Side-chain replacements in a nanobody designed against glutaredoxin

Target, glutaredoxin: MATSDRIRALVTDNEIVVFMKGVPAAPQCGFSAGVVKVLDAIGRPYVGVNVLDDPFLREGIKEYSDWPTLPQVYVRGEFIGGCDIVRDMYAAGELQALLAGQSA

Starting nanobody, numbered sequentially along the chain: QVQLQESGGGLVQAGGSLRLSCAASGSSISGLLMGWYRQAPGKQRELVAVILGGITNDADSVKGRFTISRDNAKNTVYLQMDSLRPEDTAVYYCNARDLRKGSERYWGQGTQVTVSS

Co-folded model of the target and the binder:
């Protein structure tokens, strides 16, 4: 299975996915920890994918999203952004609204 | 850079309906996070509805009464407001954000909605 196919499966098969450094229980950078903090505050289930264990995935996710850094958050297949964007959306109520929404 | 212009506001009686439009120029809205916000006198601006890709939702304060939609061919976002109440009286603002280009938000000038009893 190509890396892009694996990423597509992850983001389409799960409501919320975060590609991150470390795991939700033990984030390994401040930006990844920041995203985990927001997602935990929302309280909906999410999948944390540790890219530090998989160099092909780490580079593949950057190509897939055309976004150069980690973490990367996906909601129902839509790329949201990293820590700063996720924090801004949470503060504005946008992230909460998107997570409660339906596919149109 | 995207420019946004709201229209469709006005005076409407309680229980009535109104449809707001947000026409965009300068860039396509198809990949943008688009939202409607409102600000009543003396209150902070609050989210009313949001759309990103195929995901849409209204905020809890208007749950079930407002519907956001998008027409990419017309580069326009709409807010259908039903079962209007006097507390919905506010200036309504359209917002756009390219999540890939950082945190910058683009706002329209706003359109006044007044709901009378």
């Amino acid at each position: 299975m190509a890396t892009s196919d694996r990423i597509r499966a992850l983001v389409t098969d799960n409501e919320i996915v975060v590609f991150m450094k470390g795991v939700p229980a033990a984030p390994q950078c401040g930006f990844s920890a920041g995203v985990v903090k927001v997602l935990d505050a929302i309280g909906r289930p999410y999948v944390g994918v540790n890219v530090l264990d998989d160099p092909f995935l780490r580079e593949g996710i950057k190509e897939y999203s055309d976004w150069p850094t980690l973490p990367q958050v996906y909601v129902r297949g839509e790329f949201i952004g990293g820590c700063d964007i996720v924090r801004d959306m949470y503060a504005a109520g946008e992230l909460q609204a998107l997570l409660a929404g339906q596919s149109a | 850079q995207v420019q946004l212009q709201e229209s469709g506001g006005g005076l409407v009686q309680a229980g009535g309906s109104l449809r707001l439009s947000c026409a965009a120029s300068g860039s396509s809205i198809s990949g943008l996070l688009m939202g409607w916000y409102r600000q009543a006198p003396g209150k902070q601006r609050e989210l009313v509805a949001v759309i990103l890709g195929g995901i849409t939702n209204d905020a809890d304060s208007v749950k079930g009464r407002f519907t956001i939609s998008r027409d990419n061919a017309k580069n326009t976002v709409y807010l259908q407001m039903d079962s209007l109440r006097p507390e919905d009286t506010a200036v309504y603002y359209c917002n756009a954000r390219d999540l890939r280009k950082g945190s910058e938000r683009y706002w329209g000038q706003g359109t006044q909605v007044t709901v009378s009893s």

Every structure and binding outcome described here is a computational prediction, not a measurement.

The first design is G53->R + N57->S, in the binder's CDR2. G53 grazes target E78, while N57 hydrogen-bonds to the backbone of target A97 and rests on G101. Relative to the starting nanobody, the current lead, the pair weakens the predicted association. R53 forms a salt bridge with E78 and S57 keeps the backbone bond, so the contacts do not explain the loss.

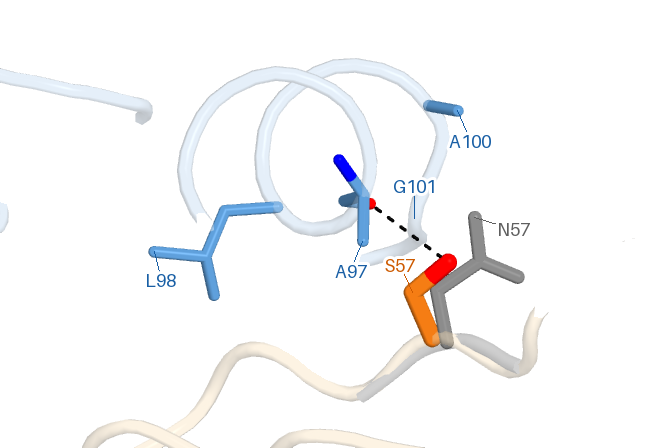
N57->S beside target A97, L98, A100 and G101, with the old side chain gray, the new one orange and target residues blue. Only one of the repeated predictions is pictured each time, with dashes for its possible hydrogen bonds; the text counts only contacts that most of the models share.

D58->E + K101->R replaces a CDR2 and a CDR3 residue, neither in steady contact with the target. The predicted outcome is a loss of binding. The new side chains also stay clear, but binder R100 loses its packing on target W67, suggesting an indirect effect.

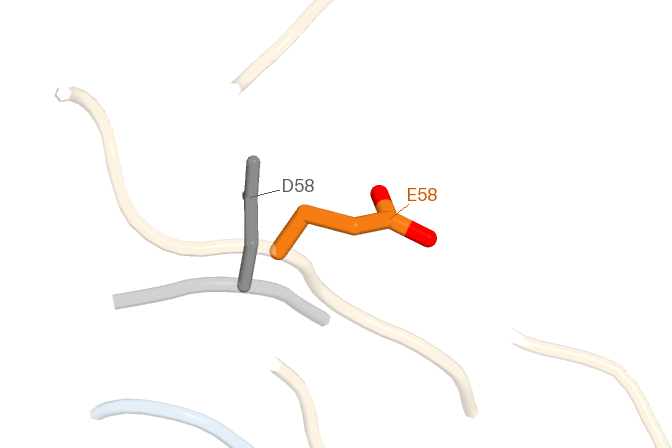
D58->E, with no target residue close enough to be drawn.

In CDR3, S103->N + R105->M alters a serine that skims target D88 and an arginine salt-bridged to target E94. The modelled hold is neither appreciably tighter nor looser, and the lead stands. N103 hydrogen-bonds to D88 and meets target I85, perhaps offsetting the lost bridges from binder 105 to E94 and binder R97 to D88.

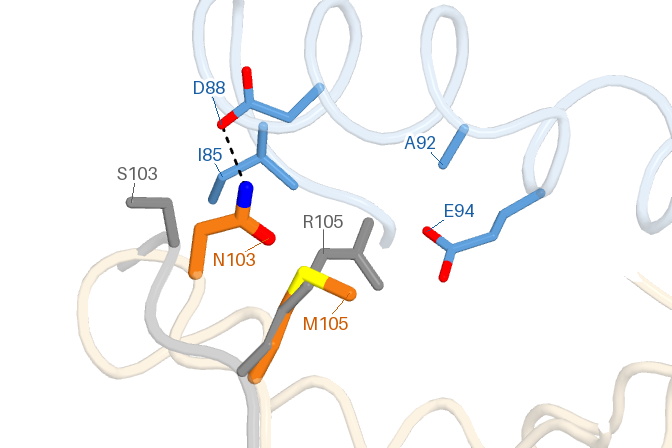
S103->N + R105->M with target I85, D88, A92 and E94.

L52->F + N95->P changes a CDR2 leucine lying against target E78 and L98 and a CDR3 asparagine at the fringe of target E94. This leaves predicted binding essentially as it was, and neither is retained. F52 additionally reaches target I80, whereas P95 makes no steady contact; any opposing effects cannot be separated.

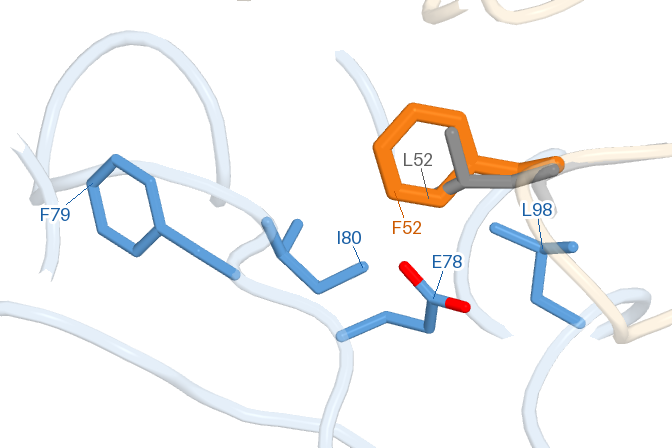
L52->F with target E78, F79, I80 and L98.

Next comes V50->I + R100->L. V50, in CDR2, contacts target A97 and L98; R100, in CDR3, lies on target W67 and F79 and hydrogen-bonds to the S65 backbone. Computed binding worsens. I50 shifts from L98 toward E94, and L100 keeps only F79. Leucine has no side-chain donor for the backbone bond, a plausible part of the cost.

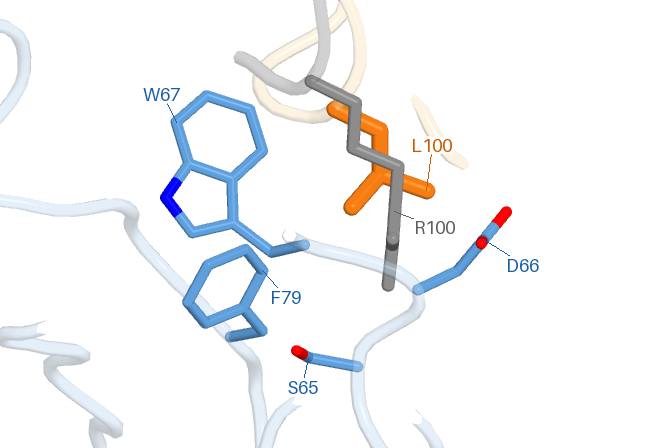
R100->L with target S65, D66, W67 and F79.

V50->T + R100->F acts on the same binder residues, at the target's A97/L98 helix and W67/F79 patch. Adding it should make binding far weaker. No reliable bound arrangement emerges, so the cause is uncertain, although threonine brings polarity to a nonpolar contact and phenylalanine lacks arginine's donors.

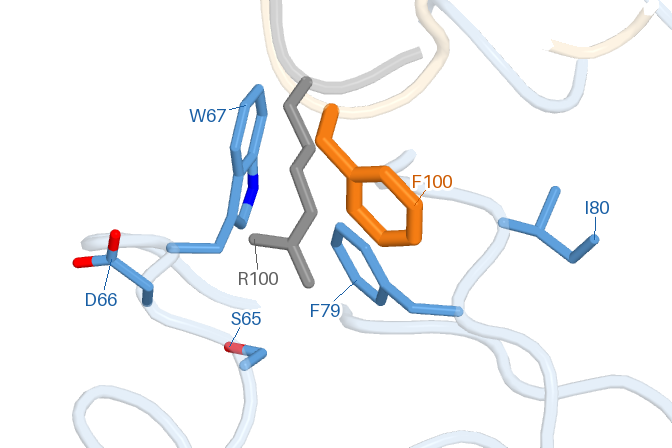
R100->F laid onto the earlier design's pose, with target S65, D66, W67, F79 and I80.

In T56->R + L99->I, the CDR2 threonine brushes target G101 and Q102, and the CDR3 leucine sits against target I80, I85 and M89. The pair strengthens the predicted association and becomes the current lead. R56 remains peripheral, while I99 trades M89 for F79 and binder L52 gains target I80. The beta-branched side chain may fit this hydrophobic strand better, though neither replacement is tested alone.

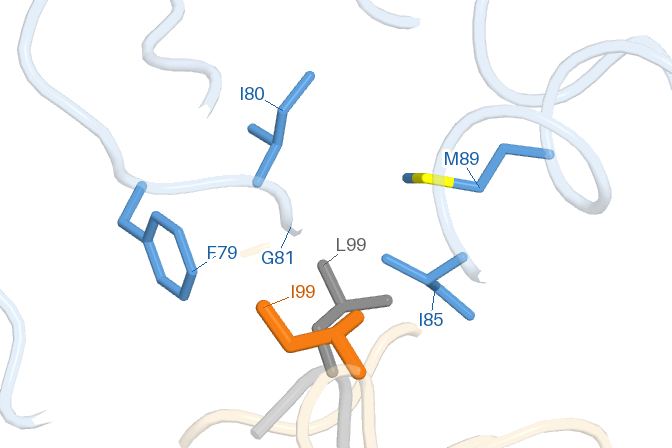
L99->I with target F79, I80, G81, I85 and M89.

V50->R + R97->I replaces the valine, now against target E94 and L98, and a CDR3 arginine salt-bridged to target D88. The predicted outcome is a large loss of binding, with no dependable complex. Crowding a long, charged side chain against L98 and removing a partner for the acidic helix could both contribute.

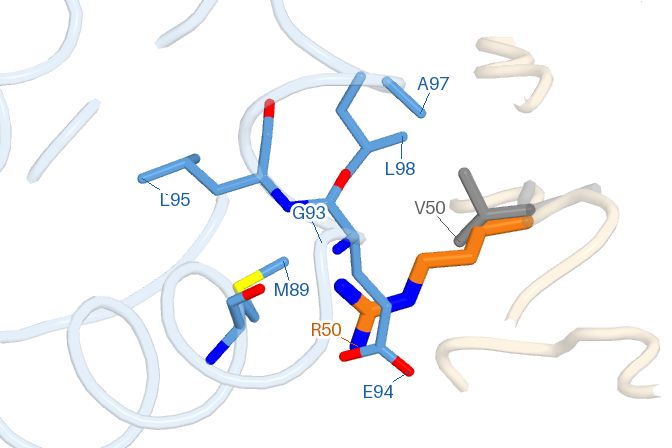
V50->R laid onto the earlier design's pose, with target M89, E94, A97 and L98 among the residues drawn.

V50->Y + G102->L changes that valine again, along with a CDR3 glycine just touching target I85. The modelled hold is far looser, and the binder cannot be placed with confidence. There may be little room at position 50, or the loop may need glycine's flexibility.

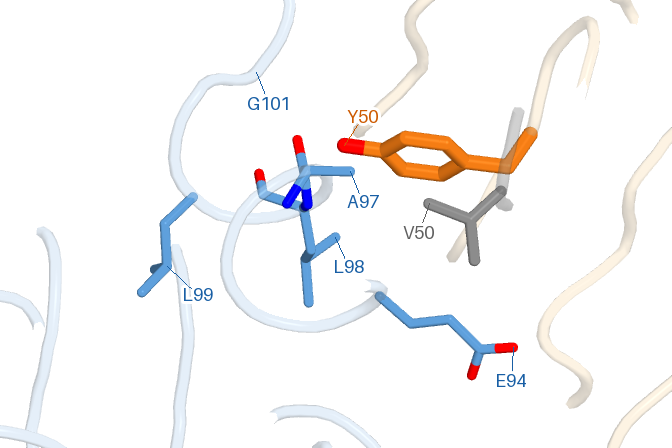
V50->Y with target E94, A97, L98, L99 and G101.

L52->F + G54->N alters the leucine contacting target I80 and L98 and a CDR2 glycine whose backbone bonds to that of target A104. This boosts predicted binding, and the design takes over as the current lead. F52 rests on I80, while N54 preserves the A104 bond and adds packing on target E78. Since F52 brought no gain alongside P95, N54 may matter more, but the backgrounds differ.

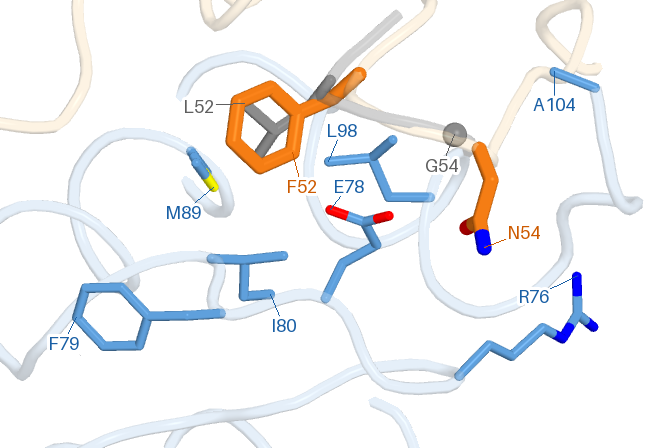
L52->F + G54->N with target R76, E78, I80, L98 and A104 among the residues drawn.

N57->S + D58->E follows. N57 bonds to the target A97 backbone and touches A97 and G101, while D58 only grazes A97. Computed binding improves, and both are carried forward in the current lead. S57 keeps the bond and E58 hardly reaches target Q102, but binder L33, I51 and R56 now pack on target L98, A104 and Q102, respectively. The smaller serine may let CDR2 settle closer. Each replacement appeared earlier in a losing pair, so context evidently matters.

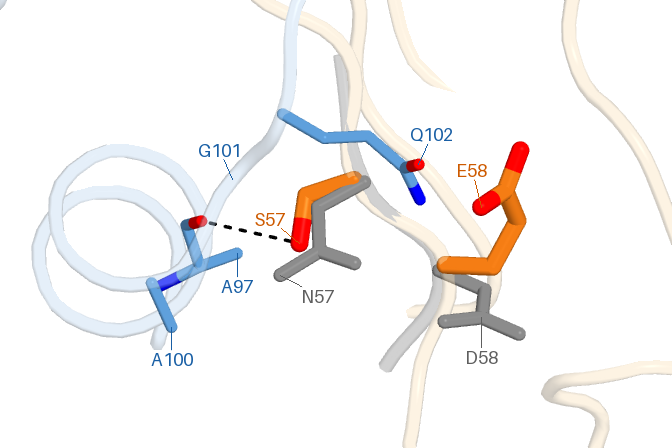
N57->S + D58->E with target A97, A100, G101 and Q102.

V50->I + F52->H involves the valine on target L98 and the phenylalanine on target E78 and I80. Adding it should make binding much weaker. I50 touches E94 and L98; H52 bonds to the target F79 backbone but gives up the ring's packing, and binder L33 and I51 lose contacts. A polar ring probably covers I80 poorly, and the bulkier I50 may compound this.

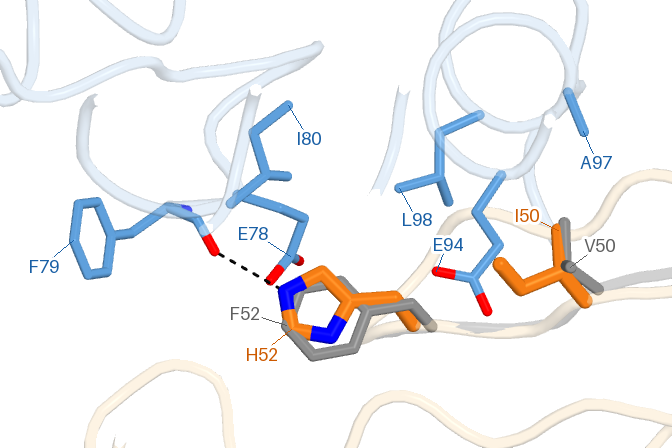
V50->I + F52->H with target E78, F79, I80, E94, A97 and L98.

In N54->L + R97->K, the asparagine now bonds to the target R76 backbone as well as engaging E78 and A104; the arginine lies on target M89 and pairs with E94. Relative to the current lead, the predicted association weakens. L54 keeps its main-chain bonds but loses the R76 bond and E78 packing, and K97 switches its salt bridge to target D88. The missing amide is one likely cause.

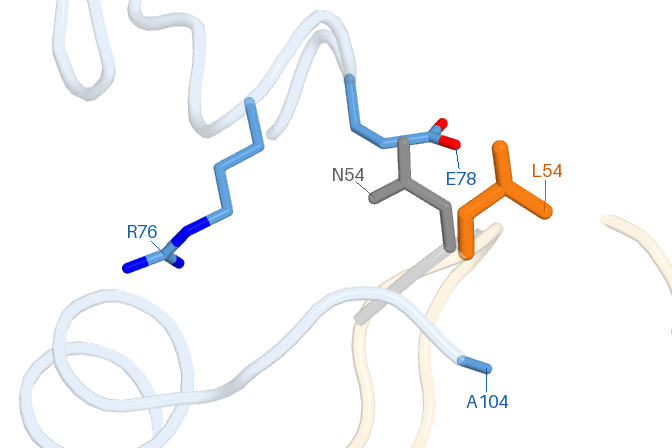
N54->L with target R76, E78 and A104.

I55->Q + R56->T lies within CDR2. I55 nestles among target V75, R76, E78, L98 and G101, and R56 lies along target Q102 and A104, bonding backbone to backbone with Q102. The predicted outcome is a large loss of binding. Q55 gains hydrogen bonds to V75 and R76 but leaves E78 and G101, and T56 retains only the backbone bond. The new polar contacts apparently cannot replace the lost packing.

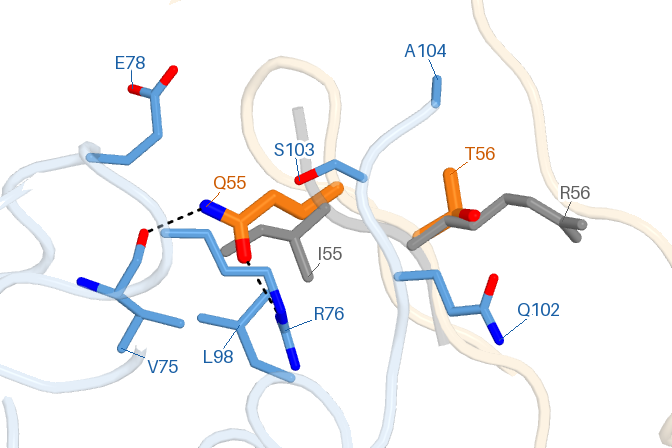
I55->Q + R56->T with target V75, R76, E78, L98, Q102 and A104 among the residues drawn.

I55->H + R100->P changes the same enclosed isoleucine and the arginine spanning target W67 and F79, now bonded to the S65 and D66 backbones. The modelled hold is much looser. H55 contacts only target R76, and P100 touches F79 and I80 without W67 or the backbone bonds. Either loss could account for the decline.

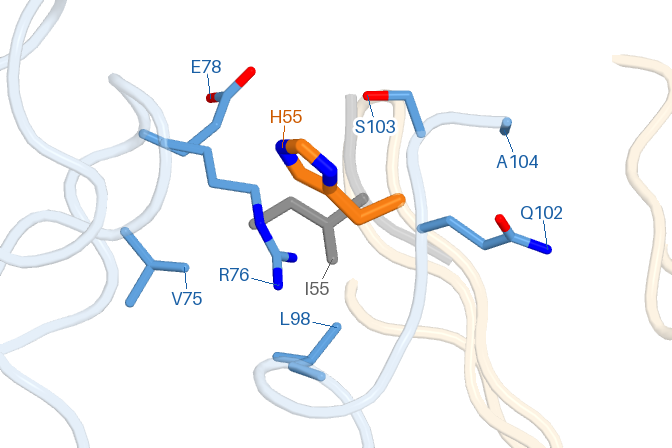
I55->H with target V75, R76, E78, L98 and the Q102 to A104 tail.

N54->S + I99->L replaces the asparagine bonded to the target R76 backbone and the isoleucine against target F79, I80 and I85. This reduces predicted binding. S54 hydrogen-bonds to E78 but no longer to R76, and L99 moves off the strand to touch I85 and M89. Serine may be too short, and leucine the wrong shape.

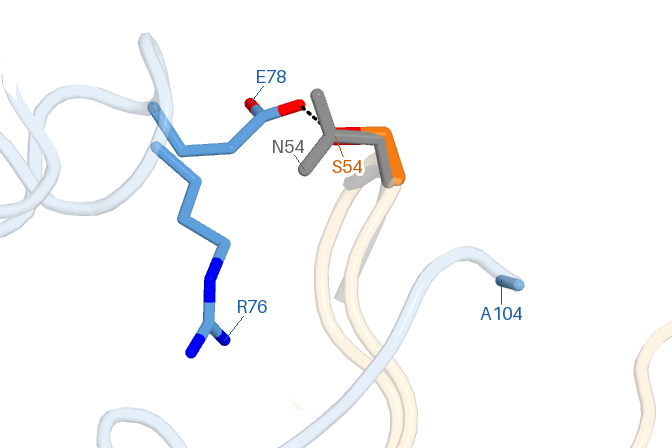
N54->S with target R76, E78 and A104.

I51->T + G102->H alters a CDR2 isoleucine touching target A104 and the glycine near target I85. Computed binding holds steady, and the lead is unchanged. T51 loses its contact and H102 merely skirts target D84 and I85. Both positions seem peripheral, which makes Y50 the likelier cause of the earlier Y50/L102 loss.

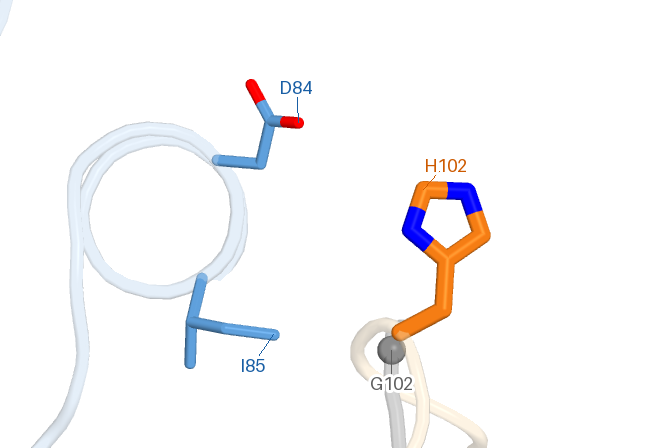
G102->H with target D84 and I85.

R56->L + R100->W replaces the arginines on the target's Q102/A104 tail and its S65 to W67 region and F79. Adding it should make binding far weaker. L56 loses packing on Q102. W100 spreads over target W67, F79, I80, G81 and I85 but forms no backbone bonds, and binder framework residues Y37 and L47 lose packing on target E94. The larger ring may displace the binder.

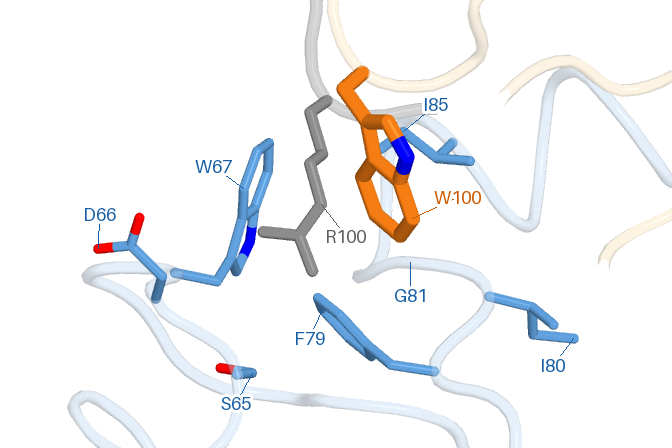
R100->W with target S65, D66, W67, F79, I80, G81 and I85.

I99->M + R100->K changes adjacent CDR3 residues, the first on target F79, I80 and I85, the second on W67 and F79 and bonded to the S65 and D66 backbones. Relative to the current lead, the predicted association weakens. M99 exchanges F79 for M89, and K100 keeps the aromatic contacts and the S65 bond but misses D66. Charge alone may not substitute for arginine's broad guanidinium group.

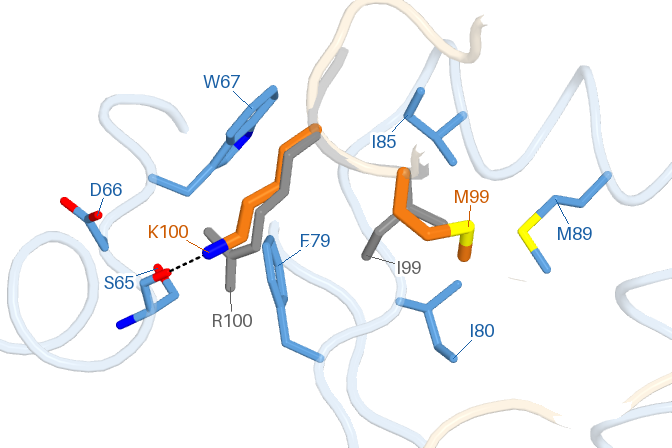
I99->M + R100->K with target S65, D66, W67, F79, I80, I85 and M89.

The best design overall carries L52->F + G54->N + T56->R + N57->S + D58->E + L99->I. It is predicted to bind far better than the starting nanobody, with a confidently modelled interface.

Final sequence: QVQLQESGGGLVQAGGSLRLSCAASGSSISGLLMGWYRQAPGKQRELVAVIFGNIRSEADSVKGRFTISRDNAKNTVYLQMDSLRPEDTAVYYCNARDIRKGSERYWGQGTQVTVSS

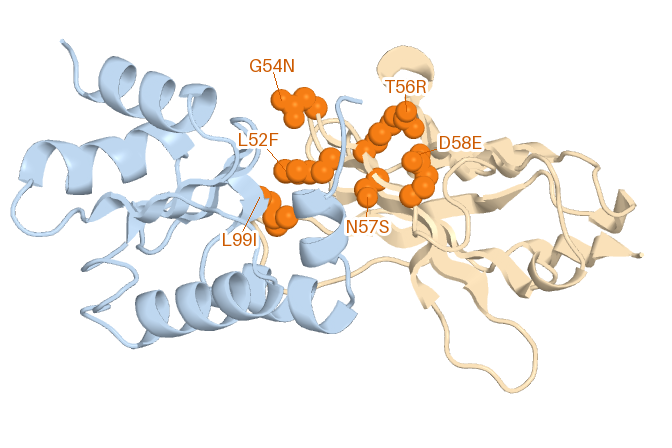
The final complex, with the target pale blue, the binder pale orange and side chains that differ from the start as orange spheres.

The predictions favor a binder that covers the target's hydrophobic strand and helix faces with closely fitting side chains: valine at 50 against L98, phenylalanine at 52 on I80, isoleucine at 55 among V75, R76 and L98, and isoleucine at 99 on F79, I80 and I85. Around these they favor hydrogen bonds to the target's backbone, from binder N54 to R76, S57 to A97 and R100 to S65 and D66, with R100 also lying on W67 and F79 and R56 along the target's tail. Target E94 is met by binder Y37, R97 and R105, although R105 appears replaceable.

Because replacements always come in pairs, individual preferences remain inferences. On that basis, the predictions argue against larger or polar residues at binder position 50, polar ones at 52 and 55, and giving up arginine at 100, since every design doing so fares worse.